# Substitutions in a minibinder against a Nitrospira nucleotidyltransferase domain

The target was a nucleotidyltransferase domain-containing protein from unclassified Nitrospira.

Target sequence: MATPVTTTVDRARLTAIADRLRRDYGAARIILFGSAARDMVTAHSDIDLLVIAETRERFYERAASVLRTVRELSYGLPLAPIVLTAKELQARLDRGDQFMAEVVGTGVDL

Starting binder sequence: PNFNMSEEEREKLLEEFRQDAKLVVKAMLKTGGLEYVKELTDEDIDIIVEKLAKAYPSLDKEKLLKIFRDVLEKMVAAAQ

The predicted pose of the binder on its target:
Amino acid sequence: MATPVTTTVDRARLTAIADRLRRDYGAARIILFGSAARDMVTAHSDIDLLVIAETRERFYERAASVLRTVRELSYGLPLAPIVLTAKELQARLDRGDQFMAEVVGTGVDL
Amino acid sequence: PNFNMSEEEREKLLEEFRQDAKLVVKAMLKTGGLEYVKELTDEDIDIIVEKLAKAYPSLDKEKLLKIFRDVLEKMVAAAQ
Repeated sequence: MATPVTTTVDRARLTAIADRLRRDYGAARIILFGSAARDMVTAHSDIDLLVIAETRERFYERAASVLRTVRELSYGLPLAPIVLTAKELQARLDRGDQFMAEVVGTGVDL
Repeated sequence: PNFNMSEEEREKLLEEFRQDAKLVVKAMLKTGGLEYVKELTDEDIDIIVEKLAKAYPSLDKEKLLKIFRDVLEKMVAAAQ
């Protein structure tokens, strides 16, 4: 009785979300991280995404825009997007942001 | 005749908005940290709610703003 438990939730659905973000939000890269990337999702877990996109939106606008863009695909998923430009990601890595380094190094590209 | 949606339909949509607000606040906490979220101005909050409210055109924007502020306050308090 060694059936593998769960890859994480709904990878076809996450792939569709990533495709919509590429198409309609202009995302260049979408990285799944956190418990969903480690196949450790519980009832209280978020679905964590890092979205790299060339946006001119201010930080406080971005999550709302992402959630609206994928609303039809993400219904029922507790999607928690972090949205950075490539320049912003690089600046964080350059100053030693260990959290972002871990996300980029160990996250799952969608 | 008043053809407004039923109170039950309205409450369902308000709860959906509340969940969207929670996800947005959570994302901002993860992106910018607690200090960033605590420094949001009323104008910043208005802009966020305006974007979210586009999915809820039948709901009163002032009520949505009140819900978002409630969510924000509670989540900031819980994160401290």

All structures and binding effects described here were computed, and none was measured.

## 1. Asp20→Ser + Lys26→Phe

The predicted effect of this pair was strongly negative, so the starting design remained the baseline. In the binder's first helix, Asp20 had formed a salt bridge with target Arg71, and Lys26 another with target Asp46. The variant could not be placed on the target with confidence. Removing both charges may have been responsible, but the two substitutions could not be judged separately.

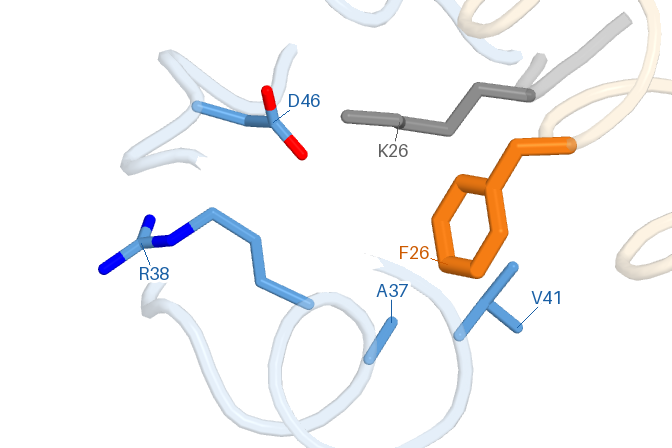
Binder Lys26→Phe near target Val41 and Asp46, with the old side chain in gray, the new one in orange and target residues in blue. In every panel, a dashed line is a polar contact in that particular model; the text goes by what most predictions agree on, which may be fewer bonds.

## 2. Thr31→Val

Predicted binding was improved, and Val31 entered the baseline. Like threonine, this helix 1 valine rested against target Phe59 and Ile82 and kept a backbone hydrogen bond to target Arg92. It swaps a hydroxyl for a methyl with little change in shape, which probably suited those nonpolar neighbours. The gain came despite the loss of salt bridges from binder Asp20 to target Arg71 and binder Lys30 to target Asp46.

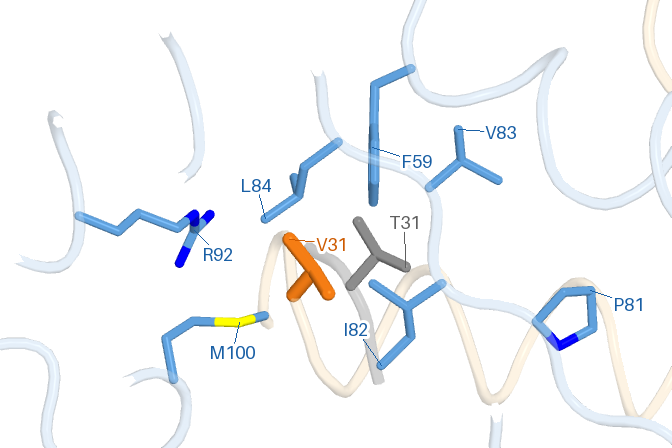
Binder Thr31→Val among target residues including Phe59, Ile82 and Arg92.

## 3. Lys30→Phe + Asp44→Tyr

This combination was predicted to be neutral and was not kept. In helix 1, Phe30 gave up lysine's salt bridge to target Asp48 but extended its packing from target Ile82 to Phe99 and Met100. In helix 3, Tyr44 still lay against target Tyr60, without the hydrogen bond that aspartate had made. New nonpolar contact may have roughly offset the lost polar interactions.

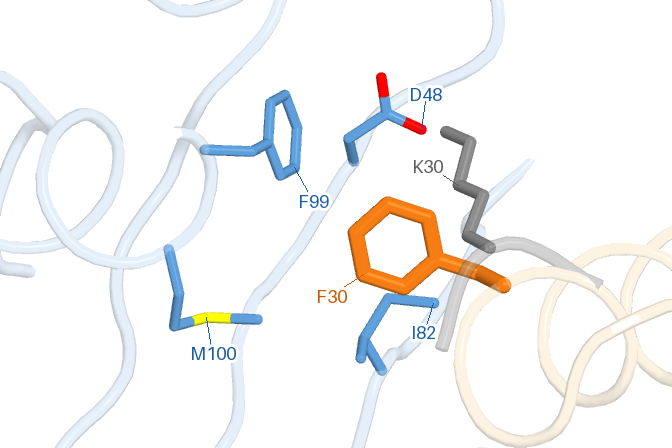
Binder Lys30→Phe with target Asp48, Ile82, Phe99 and Met100.

## 4. Gly32→Gln + Leu52→Tyr

The modelled interface deteriorated, and the baseline stood. Gln32, in helix 1, packed against target Phe59, which glycine had only grazed. In helix 3, however, Leu52 had sat on target Ala64, whereas Tyr52 merely brushed target Arg71. Binder Tyr36 also lost its packing and hydrogen bond with target Tyr60. Either substitution could have disturbed the fit.

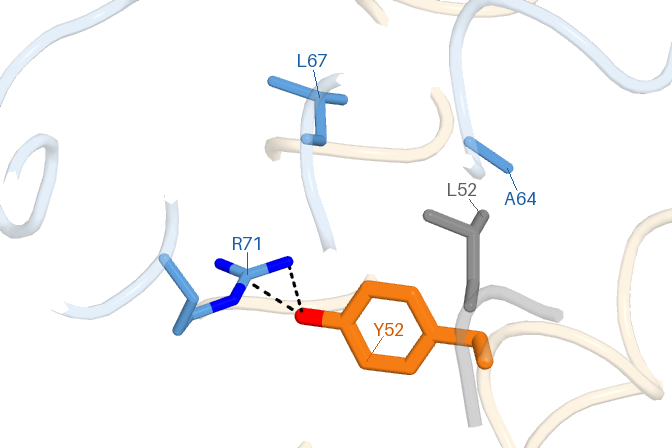
Binder Leu52→Tyr near target Ala64, Leu67 and Arg71.

## 5. Val31→Ile + Gly32→Met

Predicted binding was essentially unchanged, so neither substitution was carried forward. Ile31 retained valine's contacts and packed additionally against target Arg92, Phe99 and Met100, while Met32 settled onto target Phe59. This nonpolar patch apparently had room for larger side chains, but the extra contact brought no net benefit.

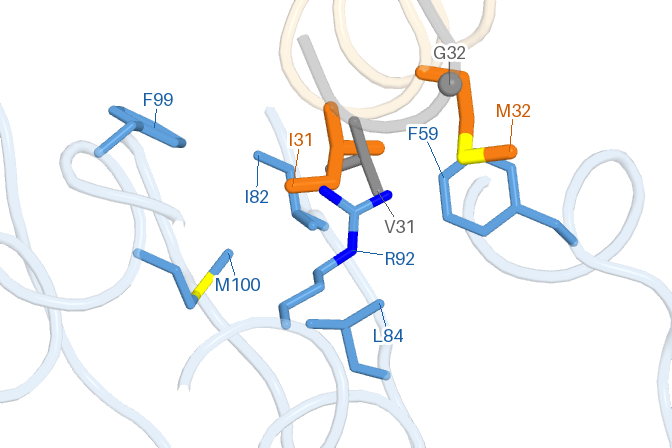
Binder Val31→Ile + Gly32→Met with target residues including Phe59, Ile82, Phe99 and Met100.

## 6. Ala27→Ile

This substitution was predicted to be highly deleterious and was dropped. Ala27, in helix 1, had made only glancing contact with target Phe59, Ala63, Pro81 and Ile82. With isoleucine there, no reliable binding arrangement emerged. A side chain that branches right beside the backbone may have been too wide where the helix approaches the target.

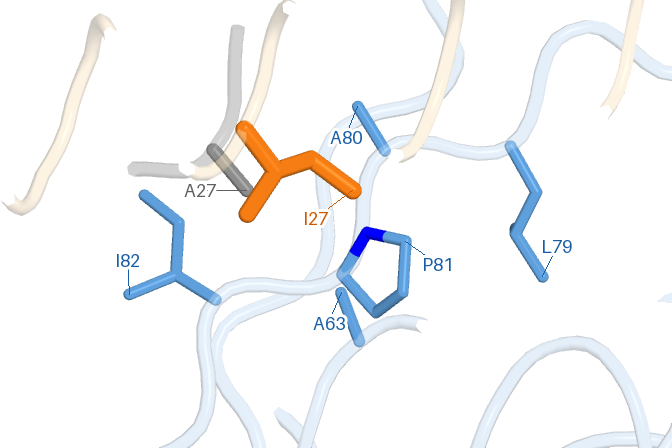
Binder Ala27→Ile near target Ala63, Pro81 and Ile82.

## 7. Glu16→Pro

The predicted effect was positive, and Pro16 joined Val31 in the baseline. Glu16 had formed a salt bridge with target Arg71 and packed on target Tyr75. Proline hardly reached Arg71, but binder Asp20 regained its bridge to that residue. Proline usually strains a helix, so a local adjustment of helix 1 is conceivable, though the contacts did not clearly explain the gain.

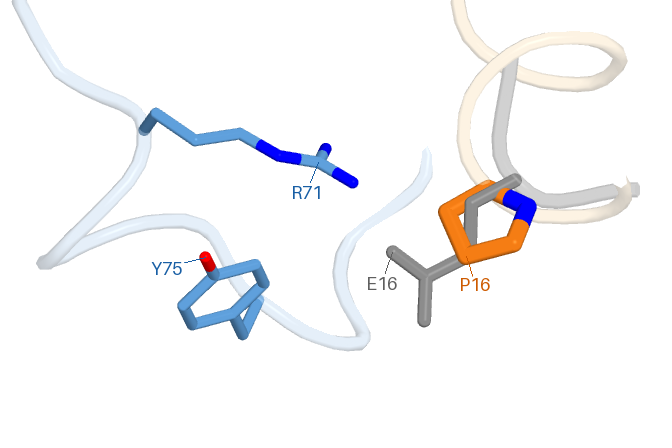
Binder Glu16→Pro with target Arg71 and Tyr75.

## 8. Lys26→Glu + Met28→Tyr

Predicted binding was sharply reduced, and the pair was discarded. Glu26 replaced a salt bridge to target Asp46 with a close approach of like charges. Tyr28, also in helix 1, kept methionine's packing on target Phe59 and Tyr60 and added a hydrogen bond to the Tyr60 backbone. Meanwhile, binder Tyr36 lost its own packing and hydrogen bond to Tyr60, suggesting that the new ring had displaced it.

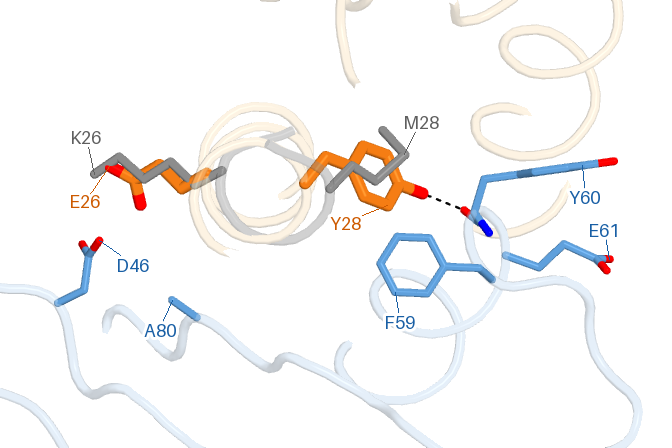
Binder Lys26→Glu + Met28→Tyr with target residues including Asp46, Phe59 and Tyr60.

## 9. Asp44→Glu

The modelled interface improved, and Glu44 was carried forward. Aspartate had both packed on target Tyr60 and hydrogen-bonded to it, while glutamate kept only the packing. The contacts therefore offered no obvious explanation. Glutamate generally favors helices more than aspartate does, which might have helped binder helix 3.

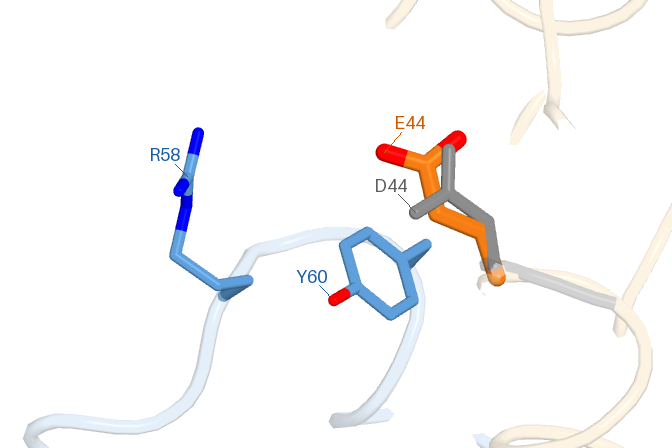
Binder Asp44→Glu near target Arg58 and Tyr60.

## 10. Ala27→Gln

The predicted effect was neutral, so the baseline kept Ala27. Glutamine packed on target Pro81, which alanine had only skimmed, while binder Lys30 traded its contacts with target Asp48 and Ile82 for one with Phe99. The contrast with isoleucine suggested that shape mattered more than length here, since glutamine is slim near the backbone and can bend.

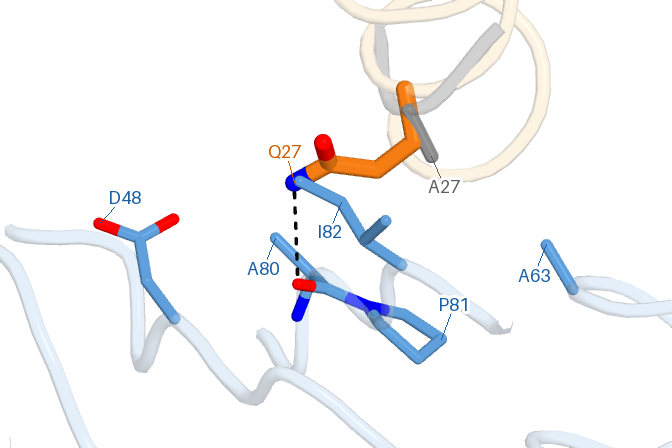
Binder Ala27→Gln with target residues including Asp48, Pro81 and Ile82.

## 11. Lys26→Glu

On its own, this charge reversal left predicted binding about the same, and Lys26 stayed. As in variant 8, the salt bridge to target Asp46 gave way to neighbouring negative charges, so that bridge appeared dispensable. This pointed to Met28→Tyr as the likelier cause of the earlier drop, although it was never tried alone and the baseline had since gained Glu44.

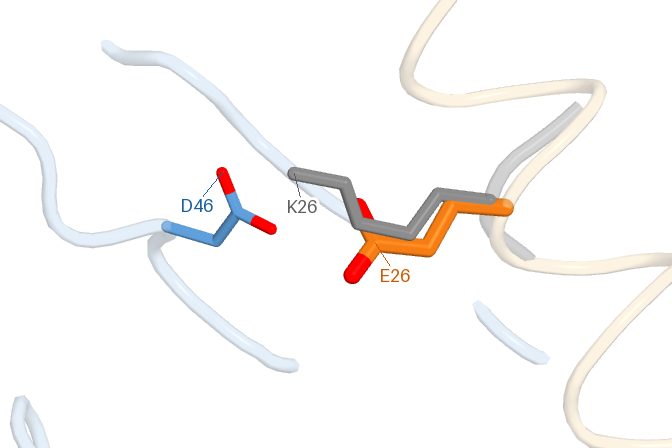
Binder Lys26→Glu beside target Asp46.

## 12. Leu23→Lys + Val31→Asn

The modelled interface deteriorated badly, and both substitutions were rejected. Leu23, in helix 1, had covered target Pro78, Leu79 and Ala80. Lysine exchanged Ala80 for target Leu67 and hydrogen-bonded to the backbone of target Leu77. Asn31 kept valine's contacts and added a hydrogen bond to target Arg92, but binder Met28 and Tyr36 lost their packing on target Phe59 and Tyr60, respectively. A polar amide against Phe59 and Ile82 was a plausible liability, though Lys23 could also have contributed.

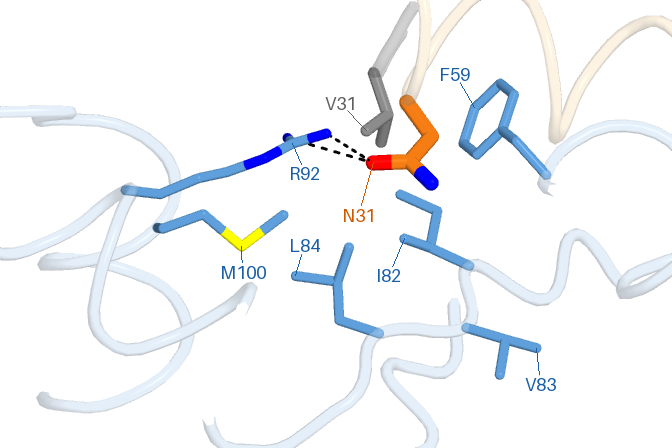
Binder Val31→Asn among target residues including Phe59, Ile82 and Arg92.

## 13. Ala27→Tyr

The predicted effect was strongly negative, leaving the baseline as it was. Where alanine had made little contact, tyrosine packed against target Phe59, Ala63 and Ile82 and hydrogen-bonded to the backbone of target Val83. Those additions did not account for the result. Taken with isoleucine and glutamine, it suggested that rigid or branched bulk was harder to accommodate here than a flexible chain.

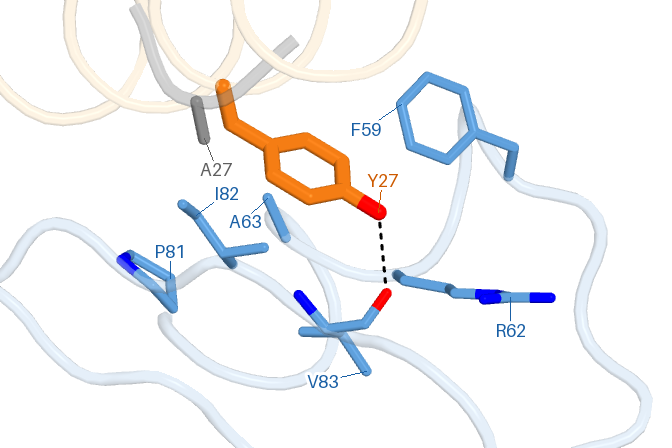
Binder Ala27→Tyr with target residues including Phe59, Ala63, Ile82 and Val83.

## 14. Ile48→Leu

Predicted binding was greatly reduced, and Ile48 was retained. Both isomers packed from helix 3 onto target Tyr60, and binder Lys51 even gained contact with target Ser65, so the contacts left the drop unexplained. Isoleucine's exact shape may have mattered, either against Tyr60 or within the binder's own core.

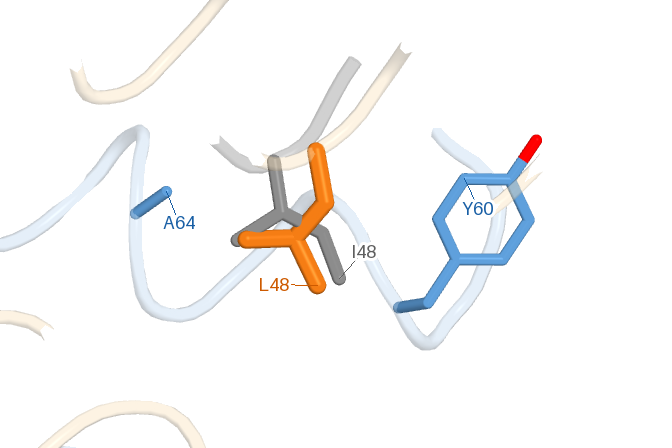
Binder Ile48→Leu near target Tyr60 and Ala64.

## 15. Gln19→Trp

This variant was predicted to be deleterious and was set aside. Gln19, in helix 1, had no persistent contact with the target, whereas tryptophan lay against target Pro78. Binder Lys30 gained a salt bridge to target Asp46, but binder Asp20 and Leu23 lost their packing on target Leu67 and Ala80, respectively. The large ring may have gained its contact at its neighbours' expense.

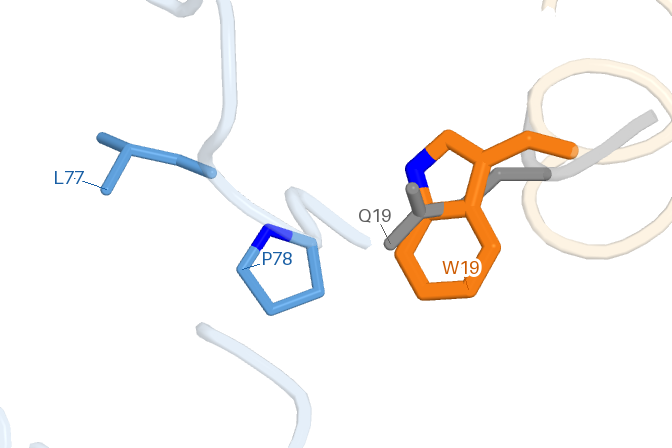
Binder Gln19→Trp beside target Leu77 and Pro78.

## 16. Glu44→Ile

The modelled interface deteriorated markedly, so Glu44 stayed. Isoleucine still packed on target Tyr60, but Leu40, in the binder loop before helix 3, no longer did. Tyrosine had been tolerated at position 44 in variant 3, so loss of charge alone seemed an unlikely cause. Isoleucine's branching beside the backbone may instead have upset the arrangement around Tyr60.

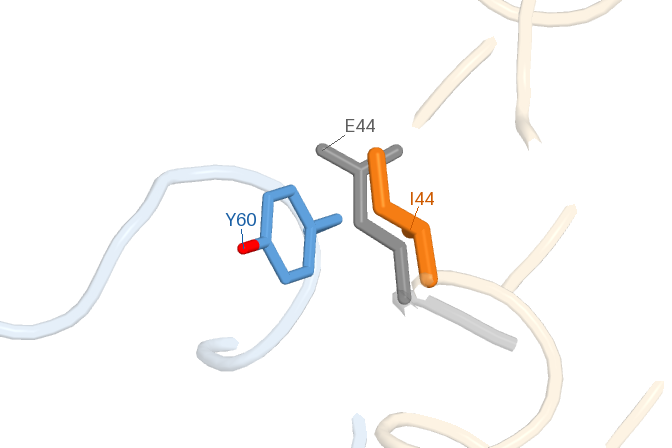
Binder Glu44→Ile beside target Tyr60.

## 17. Val24→Ile + Lys54→Glu

This pair was predicted to be beneficial, and both substitutions entered the baseline. In helix 1, Ile24 kept valine's packing on target Ala63 and Ala64 and also reached Leu67, although binder Leu52 lost contact with Ala64. In helix 3, Lys54 had lain against the similarly charged target Arg68, and Glu54 kept that packing while adding a salt bridge. Both changes made chemical sense, but their contributions were not separated.

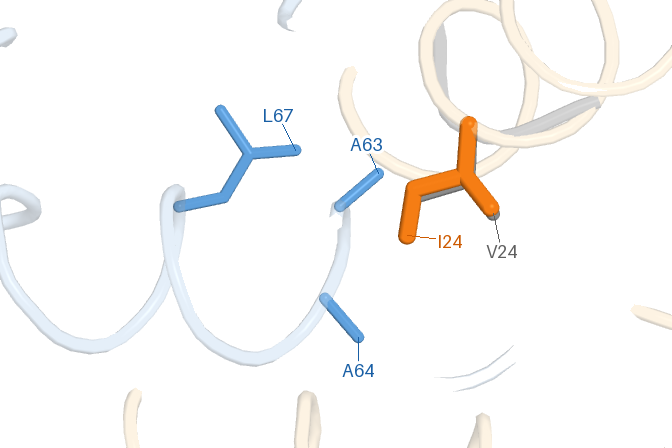
Binder Val24→Ile with target Ala63, Ala64 and Leu67.

## 18. Ile48→Val + Glu54→Tyr

The predicted effect was negative, and the baseline was unchanged. Val48 still touched target Tyr60, though with a shorter side chain, and Tyr54 lay against target Arg68 without glutamate's salt bridge. Binder Lys51 and Leu52 both picked up contact with target Ala64. A looser fit at position 48, the missing charge pair or both could have caused the decline.

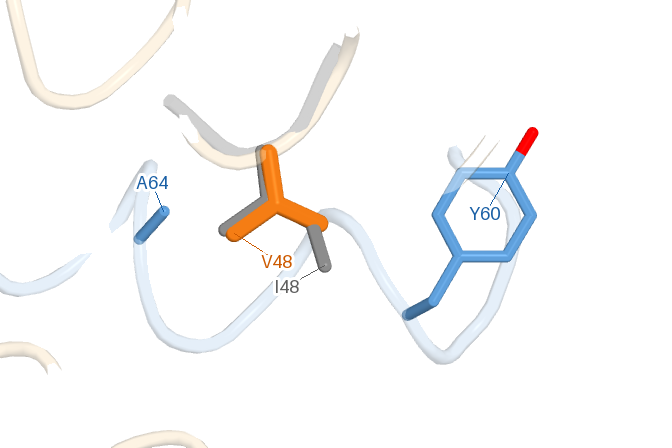
Binder Ile48→Val near target Tyr60 and Ala64.

## 19. Leu23→Asn + Lys30→Arg

Predicted binding was improved, and both substitutions were kept. Asn23 gave up leucine's contact with target Pro78 but still packed on Leu79 and Ala80, and it hydrogen-bonded to target Asp46 and the Leu79 backbone. A short amide seemed well matched to those polar groups. Arg30 preserved lysine's salt bridge to target Asp48 and its packing on Ile82, while also reaching Phe99. Neither substitution could be credited alone.

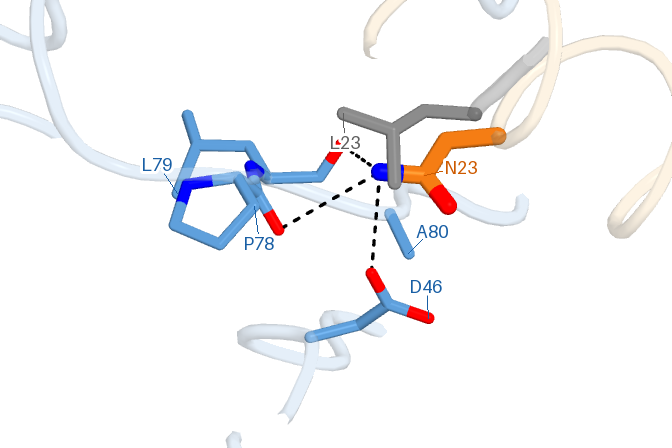
Binder Leu23→Asn with target Asp46, Pro78, Leu79 and Ala80.

## The best design and what this target wants

Variant 19 was the best overall, with a confidently modelled interface and predicted binding far better than that of the starting design. It carried Glu16→Pro + Leu23→Asn + Val24→Ile + Lys30→Arg + Thr31→Val + Asp44→Glu + Lys54→Glu.

Final binder sequence: PNFNMSEEEREKLLEPFRQDAKNIVKAMLRVGGLEYVKELTDEEIDIIVEKLAEAYPSLDKEKLLKIFRDVLEKMVAAAQ

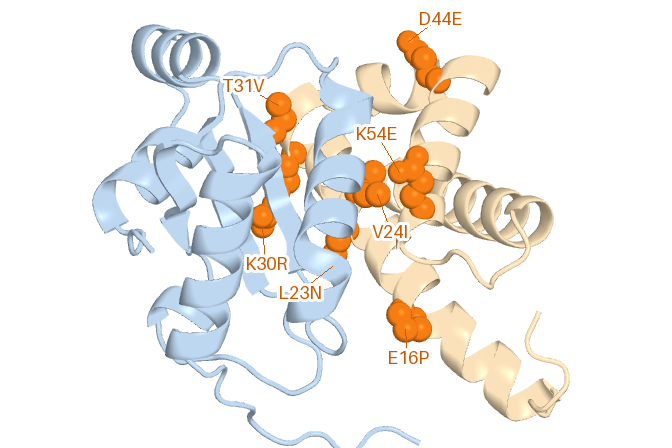
The final complex, with the target in pale blue, the binder in pale orange and side chains that differ from the start as orange spheres.

The predictions favored close, mostly nonpolar packing around target Phe59 and Tyr60. Binder Met28 and Tyr36 touched both rings, while Leu40, Glu44, Ile47 and Ile48 gathered around Tyr60. Isoleucine was the preferred side chain at binder position 48 and glutamate at 44. Position 31 favored an aliphatic residue such as valine against target Phe59 and Ile82, and Ile24 covered target Ala63, Ala64 and Leu67.

Around that centre, the predictions favored complementary polar groups, though some were assessed only in pairs. Binder Asn23 hydrogen-bonded to target Asp46 and the Leu79 backbone, Arg30 paired with target Asp48, and Glu54 with target Arg68. Binder Lys51, never varied, formed salt bridges with target Glu57 and Glu61. Not every bridge mattered, since binder position 26 tolerated charge reversal and position 16 did better with proline.

The predictions argued against isoleucine or tyrosine at binder position 27, where alanine sufficed, and against isoleucine at 44, leucine at 48 and tryptophan at 19. Tyr28 and Asn31 were suspect too, though each appeared only alongside another substitution. Above all, they favored preserving the fit around target Tyr60: every variant in which binder Tyr36 or Leu40 lost its hold on that residue had reduced predicted binding, whatever contacts it gained elsewhere.